Nanobody mutations against an FGGY family carbohydrate kinase

The binder covers a mostly helical surface of an FGGY family carbohydrate kinase from Gammaproteobacteria, where aromatic side chains lie among charged ones and loops line the edge. Every structure and binding outcome here is computed, not measured.

Target sequence, possibly a single domain: IKGVAVTGHGNGLYLVDEEGHPVRNGIISTDSRAKEYVERWQRSPEFLTDILPKTMQSIWAGQPVALLAWLKDFEPETLQKARYIFMVKDLIRFYLTGEAFLELTDISGTNLINVRDCKYDDELLAWWELDELRDKLPPIQRS

Starting nanobody: DVQLQASGGGSVQAGGSLRLSCVASQNISDIFLMGWYRQVPGSQRERVALISKEQIVYAGSVEGRFTISRDNAKNSIYLQMNNLKPEDSAVYYCRAVKDRTYWGQGTQVTVSS

Predicted starting complex, target first:
């Protein structure tokens, strides 16, 4: 199983179709392709007032939120084919168990959830302009 | 806010050309990403072309026929559309991405066979 071979990374982005096959190569957490997305978000006044209080963390180019924004603009067909959005540990668990969920501590570092509530937040996803991907984000599981 | 004014649409016969223009209300040298999208009734907007400081991308259906360009001195981007086909008929929208996405009002392109 190819998904098991990438187990060394905490973050990153891994996309599979409904049958669990990769729709593209995974993107590792040190990837910098989305750096301009991060730079412009950090310059927004709303980041400090509206976003940071929900996410409780800064943004960087290798986070799923930034990589998804890049894919939405530059590889939209990849997102159209994807059924599930995973980080590496969640992908491995999916292959081993067949269950699609994201573990709370891993997803908390992605900027995709409200960390205070430990839940997806529709306003947060809309601010990132990623709300259309909500159905591709698996349920959050507490460990 | 970034305000965008799109123009240059019109009617043309198949095989013809049109040039769309989009003028921004502020200096586009500070805008990371700009581009053109199109929409036919009943469908979602689809990406036609995007331009950033580092790259240009096109939809496969228009590659080789359409050219996006950027003129920072005029705060404008352009879409040169050559060899137009009836399936290119749509409302074309200009997009700019700064702190968030801003859209212009559409300009209609109609290509008759």
């Amino acid at each position: 199983i190819k998904g098991v071979a990438v187990t060394g990374h905490g973050n990153g982005l891994y996309l599979v179709d409904e049958e669990g096959h990769p729709v593209r190569n995974g993107i590792i957490s040190t990837d910098s392709r989305a750096k301009e997305y991060v730079e412009r978000w950090q310059r927004s006044p709303e980041f400090l007032t509206d976003i940071l209080p929900k996410t409780m963390q800064s943004i960087w180019a290798g986070q799923p939120v930034a990589l998804l924004a890049w894919l939405k603009d530059f590889e939209p067909e990849t997102l159209q084919k994807a059924r599930y959005i995973f980080m590496v540990k969640d992908l491995i668990r999916f292959y081993l168990t067949g269950e699609a969920f994201l573990e709370l501590t891993d997803i908390s570092g992605t900027n995709l959830i409200n960390v205070r509530d430990c839940k997806y937040d529709d306003e947060l996803l809309a601010w990132w302009e990623l709300d259309e991907l909500r159905d591709k984000l698996p349920p959050i599981q507490r460990s | 806010d970034v305000q965008l004014q799109a123009s240059g649409g019109g009617s043309v016969q198949a095989g013809g050309s049109l040039r769309l223009s989009c003028v921004a209300s502020q200096n586009i040298s500070d805008i990371f990403l700009m581009g053109w999208y199109r929409q036919v009734p009943g469908s979602q907007r689809e990406r036609v072309a995007l331009i950033s400081k580092e790259q240009i991308v096109y939809a496969g259906s228009v590659e080789g026929r359409f050219t996006i360009s950027r003129d920072n001195a005029k705060n404008s981007i352009y879409l040169q559309m050559n060899n137009l086909k009836p399936e290119d008929s749509a409302v074309y929208y200009c997009r700019a991405v700064k702190d968030r996405t801003y859209w212009g009002q559409g300009t209609q392109v109609t290509v008759s066979s």

Numbering runs sequentially along each chain and follows no antibody scheme. Mutations are always in the nanobody, and each step modifies the running best, initially the starting design.

Step 1. L50Y replaces a CDR2 leucine that packs against target D73. True or false: it strengthens predicted binding. Result: False; predicted binding is far weaker. No reliable complex emerges, so new contacts are unknown. The ring may be too bulky for this spot.

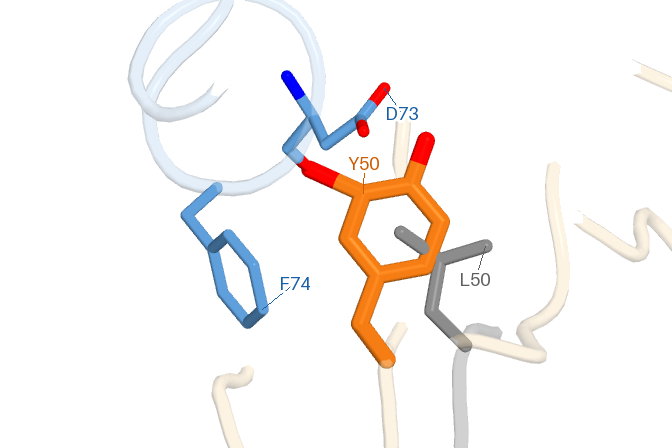
L50Y with target D73 and F74; in close-ups the old side chain is gray, the new one orange and target residues blue. Each close-up shows one of several predicted models, with close polar atoms joined by dashes; the description keeps to bonds found in a majority of the models.

Step 2. L50N+E54Q changes that leucine and CDR2's E54, which lies near the like-charged target E36. Does the pair favour binding or disfavour it? Result: The prediction disfavours it. N50 hydrogen-bonds to the D73 backbone, Q54 grazes E36, and binder R47 gains a salt bridge to target E77. Lost leucine packing may outweigh these gains, but neither mutation is tested alone.

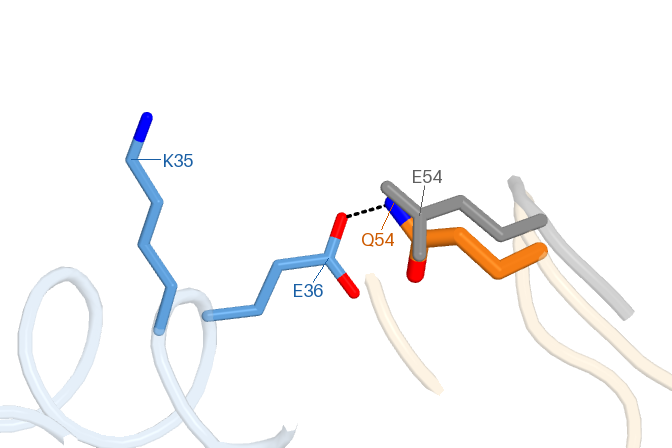
E54Q with target K35 and E36.

Step 3. E54D+V97I shortens the acid near target E36 and enlarges a CDR3 valine that only brushes target R40. Should the pair go into affinity maturation? Result: No; it is predicted to undermine binding. D54 has no lasting contact, I97 packs against R40, and binder R47 and R95 gain salt bridges to target E77 and E129. These contacts do not explain the decline.

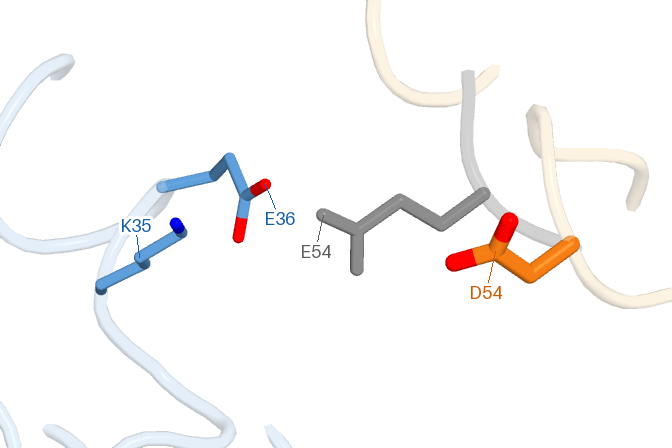
E54D with target K35 and E36.

Step 4. V97L alone replaces the valine at the fringe of target R40. Would the binder hold on more firmly? Result: Yes, more firmly in the model, and V97L joins the running best. Leucine packs against target Y37 and R40, probably because its longer hydrophobic side chain reaches surface that valine cannot.

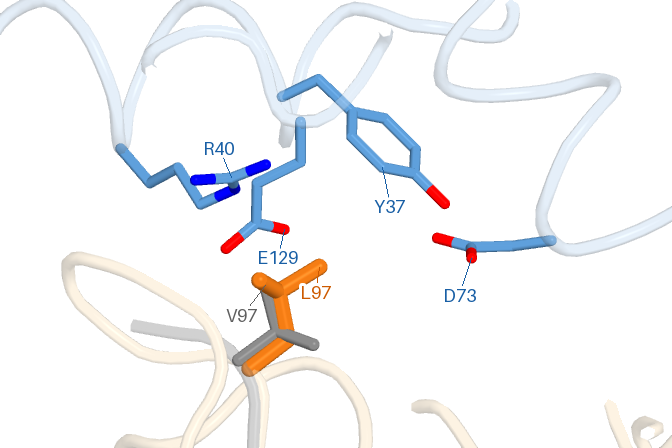
V97L with target Y37, R40, D73 and E129.

Step 5. L50R puts a positive charge in place of the leucine resting on target D73. How does it fare against the running best? Result: Predicted binding is far worse, with no dependable docked structure. Although arginine could complement the acid, this position seems to prefer a compact nonpolar side chain.

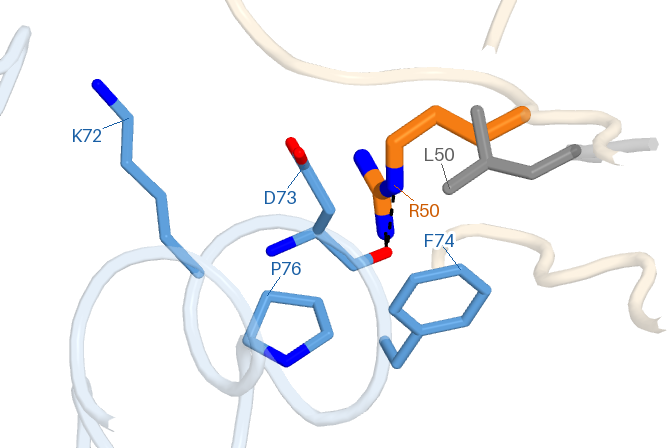
L50R with target K72, D73, F74 and P76.

Step 6. L33V shortens a CDR1 leucine that packs against target D73. True or false: it improves predicted binding. Result: False; predicted binding weakens. Valine only skims target Y37 and F74, and binder F32 stops packing against target R40. Leucine's reach probably keeps this region snug.

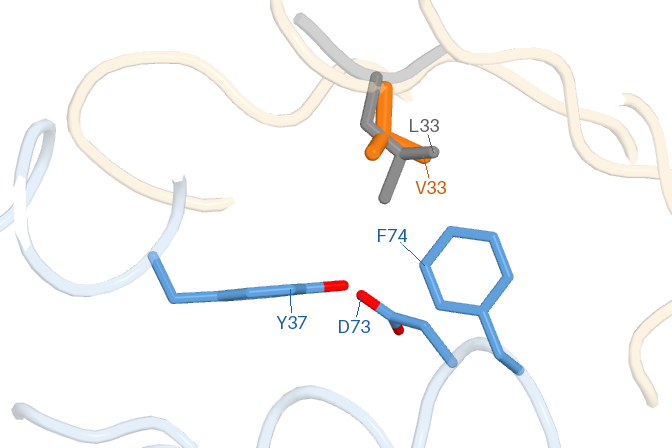
L33V with target Y37, D73 and F74.

Step 7. R100L replaces a CDR3 arginine in light contact with target R40, E46 and E129. Does it favour binding or disfavour it? Result: It disfavours modelled binding. Leucine makes no consistent contact, and binder T101 loses its backbone hydrogen bond to E129. Arginine may help by supplying positive charge near two acids.

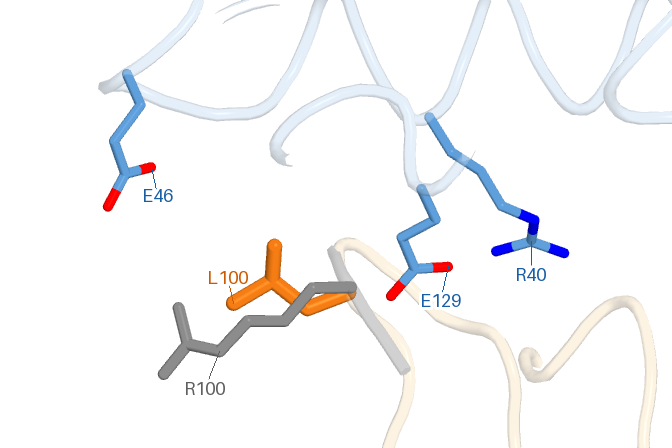
R100L with target R40, E46 and E129.

Step 8. R95E reverses the charge of a CDR3 residue that forms a salt bridge with target D73. Does it belong in affinity maturation? Result: No; it is predicted to undermine binding severely. No trustworthy complex is found, plausibly because an attractive pair becomes two repelling acids.

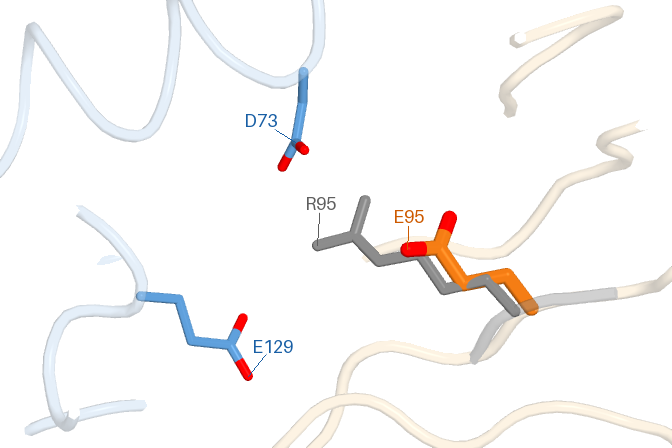
R95E with target D73 and E129.

Step 9. K98E reverses the charge of a CDR3 lysine that now only grazes target R40. Would the binder grip more firmly? Result: Yes, the predicted grip is firmer, and K98E joins V97L in the running best. E98 packs against R40 and forms a salt bridge with it, while binder D99 gains packing and a hydrogen bond with target S44. Turning repulsion into attraction is the likely benefit.

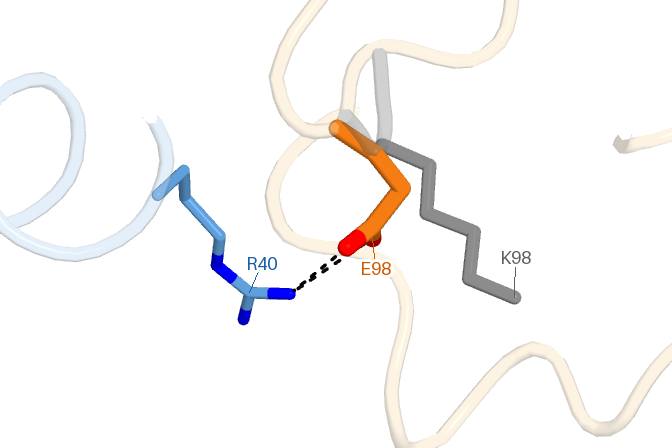
K98E with target R40.

Step 10. E98R+R100S replaces the acid paired with target R40 and the arginine loosely touching target E46 and E129. How does this variant compare? Result: It fares far worse in the prediction. Both new residues merely brush R40. Binder L97 regains packing there, but binder D30 loses a backbone hydrogen bond to R40, and D99 loses its S44 contacts. Both charge changes could contribute.

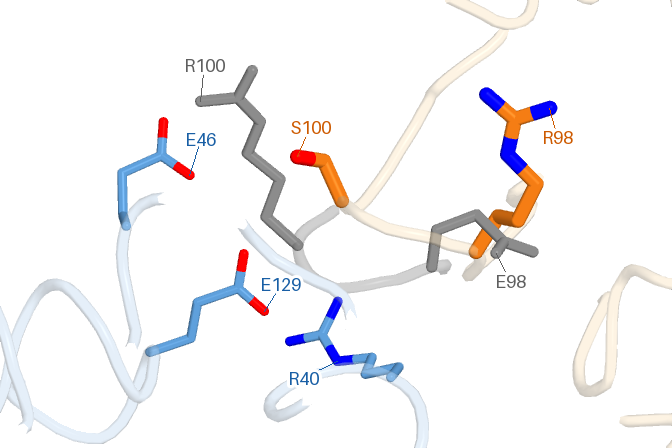
E98R+R100S with target R40, E46 and E129.

Step 11. R100A alone trims the arginine near target E46 and E129. True or false: it strengthens predicted binding. Result: False; predicted binding falls sharply. Alanine hardly meets target R40, and binder D30, F32 and E98 lose interactions with that residue, though L97 gains packing. Despite its light contacts, R100 may help position the loop.

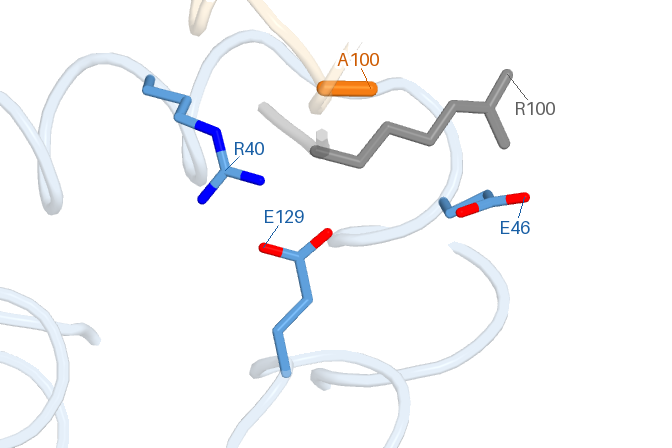
R100A with target R40, E46 and E129.

Step 12. T101D replaces a CDR3 threonine that hydrogen-bonds to target E129 through both backbone and side chain. Does it favour binding or disfavour it? Result: The model strongly disfavours it. Both bonds vanish, and D101 sits near the like-charged E129. Some contacts with target R40 and S44 also go, suggesting that repulsion shifts the interface.

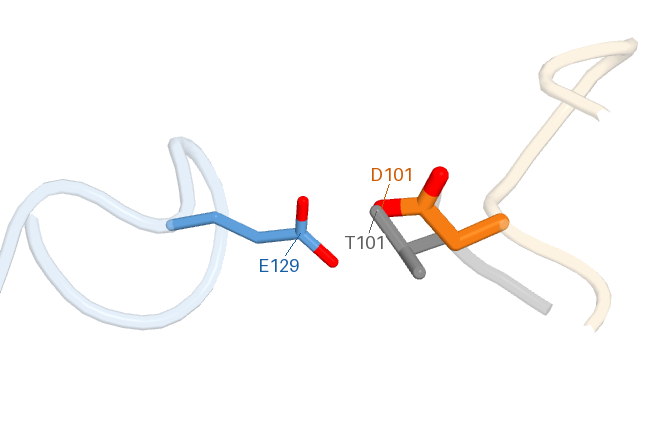
T101D with target E129.

Step 13. T101S removes a methyl group from the same partner of target E129. Should it go into affinity maturation? Result: Optional; predicted binding seems unaffected, and T101 stays. Serine keeps both hydrogen bonds, though binder E98 loses packing against target R40. The hydroxyl apparently matters more than the methyl.

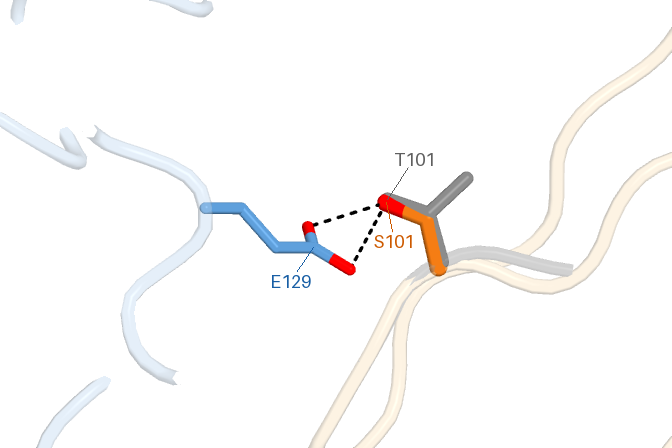
T101S with target E129.

Step 14. D99S replaces a CDR3 aspartate that packs against and hydrogen-bonds to target S44, close to the acidic target E46. Would the binder hold on more firmly? Result: No, about as firmly in the model. Serine lightly touches target R40, W41 and S44, and binder E98 loses its R40 packing. Relief from repulsion may offset the lost contacts.

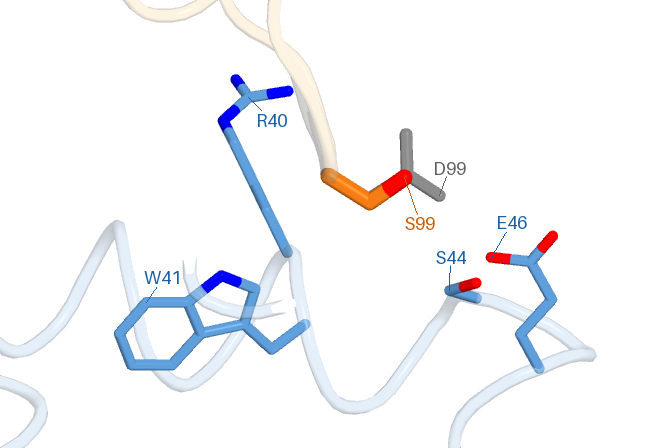
D99S with target R40, W41, S44 and E46.

Step 15. D99I makes that neighbour of target S44 and E46 hydrophobic. How does it fare? Result: About equally in the prediction, so D99 stays. Isoleucine packs against target R40, S44 and W127, while binder R100 packs against W127 and hydrogen-bonds to its backbone. The added contacts bring no clear gain.

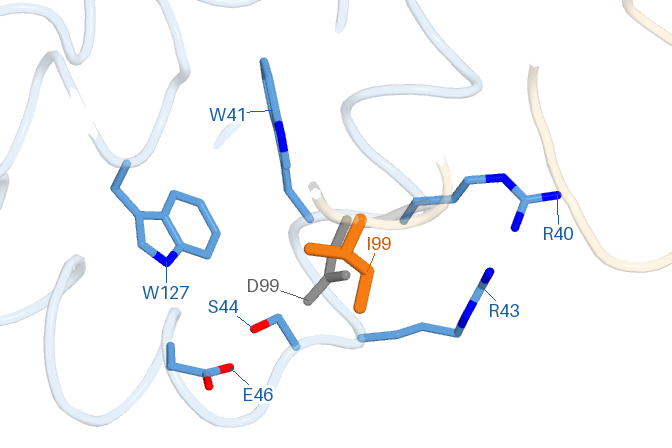
D99I with target R40, W41, R43, S44, E46 and W127.

Step 16. L97W+D99Y replaces the leucine packed against target Y37 and the aspartate bonded to target S44. True or false: the pair strengthens predicted binding. Result: True, and both enter the running best. W97 packs against target Y37, R40 and W41. Y99 spreads across R40, W41, S44, P45, E46 and W127, hydrogen-bonding to E46 and, through backbone, to W41. Binder E98 loses its R40 packing. Broad rings probably suit this partly aromatic surface, but their contributions are not separated.

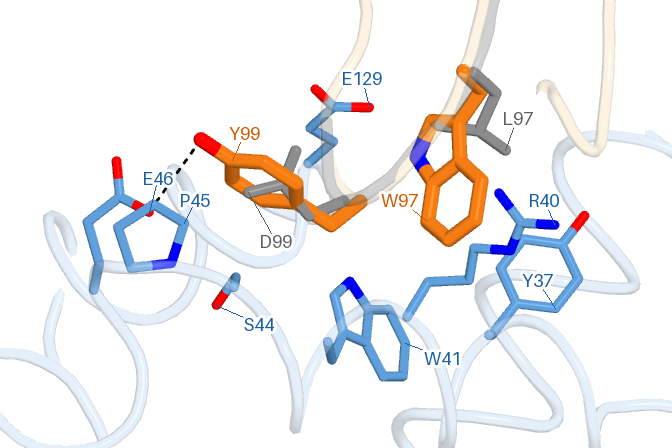
L97W+D99Y with target Y37, R40, W41, S44, P45, E46 and E129.

Step 17. E98T+Y99G replaces a glutamate now only skimming target R40 and the tyrosine spanning target R40 to W127. Does the pair favour binding or disfavour it? Result: Neither, the prediction suggests, so E98 and Y99 stay. T98 grazes R40, G99 grazes R40 and W41, and binder D30 loses its R40 hydrogen bond. The contacts do not explain this tolerance, which hints that W97 matters more than Y99.

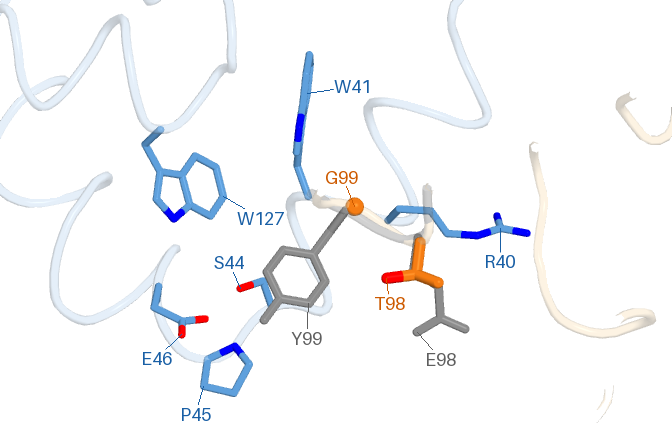
E98T+Y99G with target R40, W41, S44, P45, E46 and W127.

Step 18. T101H puts a ring in place of the threonine doubly hydrogen-bonded to target E129. Should it go into affinity maturation? Result: No; it is predicted to weaken binding. Histidine keeps both bonds and adds packing against E129, so the contacts offer no explanation. A small side chain may simply fit better.

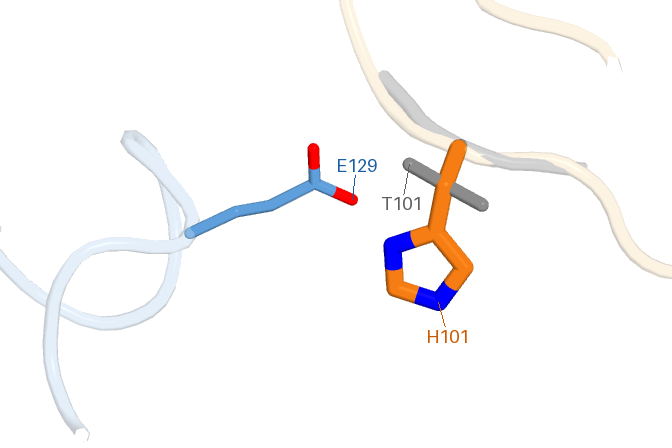
T101H with target E129.

The overall best comes from step 16 and carries V97W+K98E+D99Y. It is predicted to bind far better than the start, with a confidently modelled interface.

Final nanobody: DVQLQASGGGSVQAGGSLRLSCVASQNISDIFLMGWYRQVPGSQRERVALISKEQIVYAGSVEGRFTISRDNAKNSIYLQMNNLKPEDSAVYYCRAWEYRTYWGQGTQVTVSS

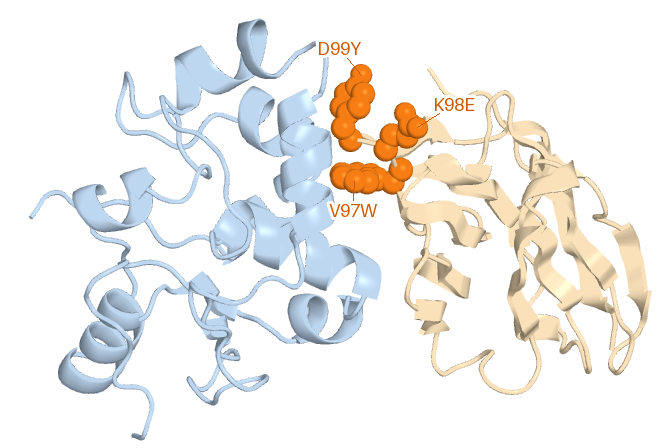
The whole final complex, with the target pale blue, the binder pale orange and side chains that differ from the start as orange spheres.

Around target D73 and F74, the predictions favour binder R95 as a salt-bridge partner and leucines at 33 and 50 for packing. Binder R47, Q55 and V57 also contact this patch, though they are never varied. On target Y37, R40 and W41, the models favour a large hydrophobic side chain at binder 97, with tryptophan in the best design and D30 and F32 contacting R40 nearby. Glutamate is preferred to lysine at 98, although it seems dispensable once W97 is present, and position 99 tolerates varied side chains. Near target E46 and E129, the predictions favour arginine at 100 and a small hydroxyl side chain at 101.

The changes to avoid, according to the models, are acids at binder 95 or 101, histidine at 101, tyrosine or arginine at 50, a shorter side chain at 33, loss of R100, and probably positive charge at 98.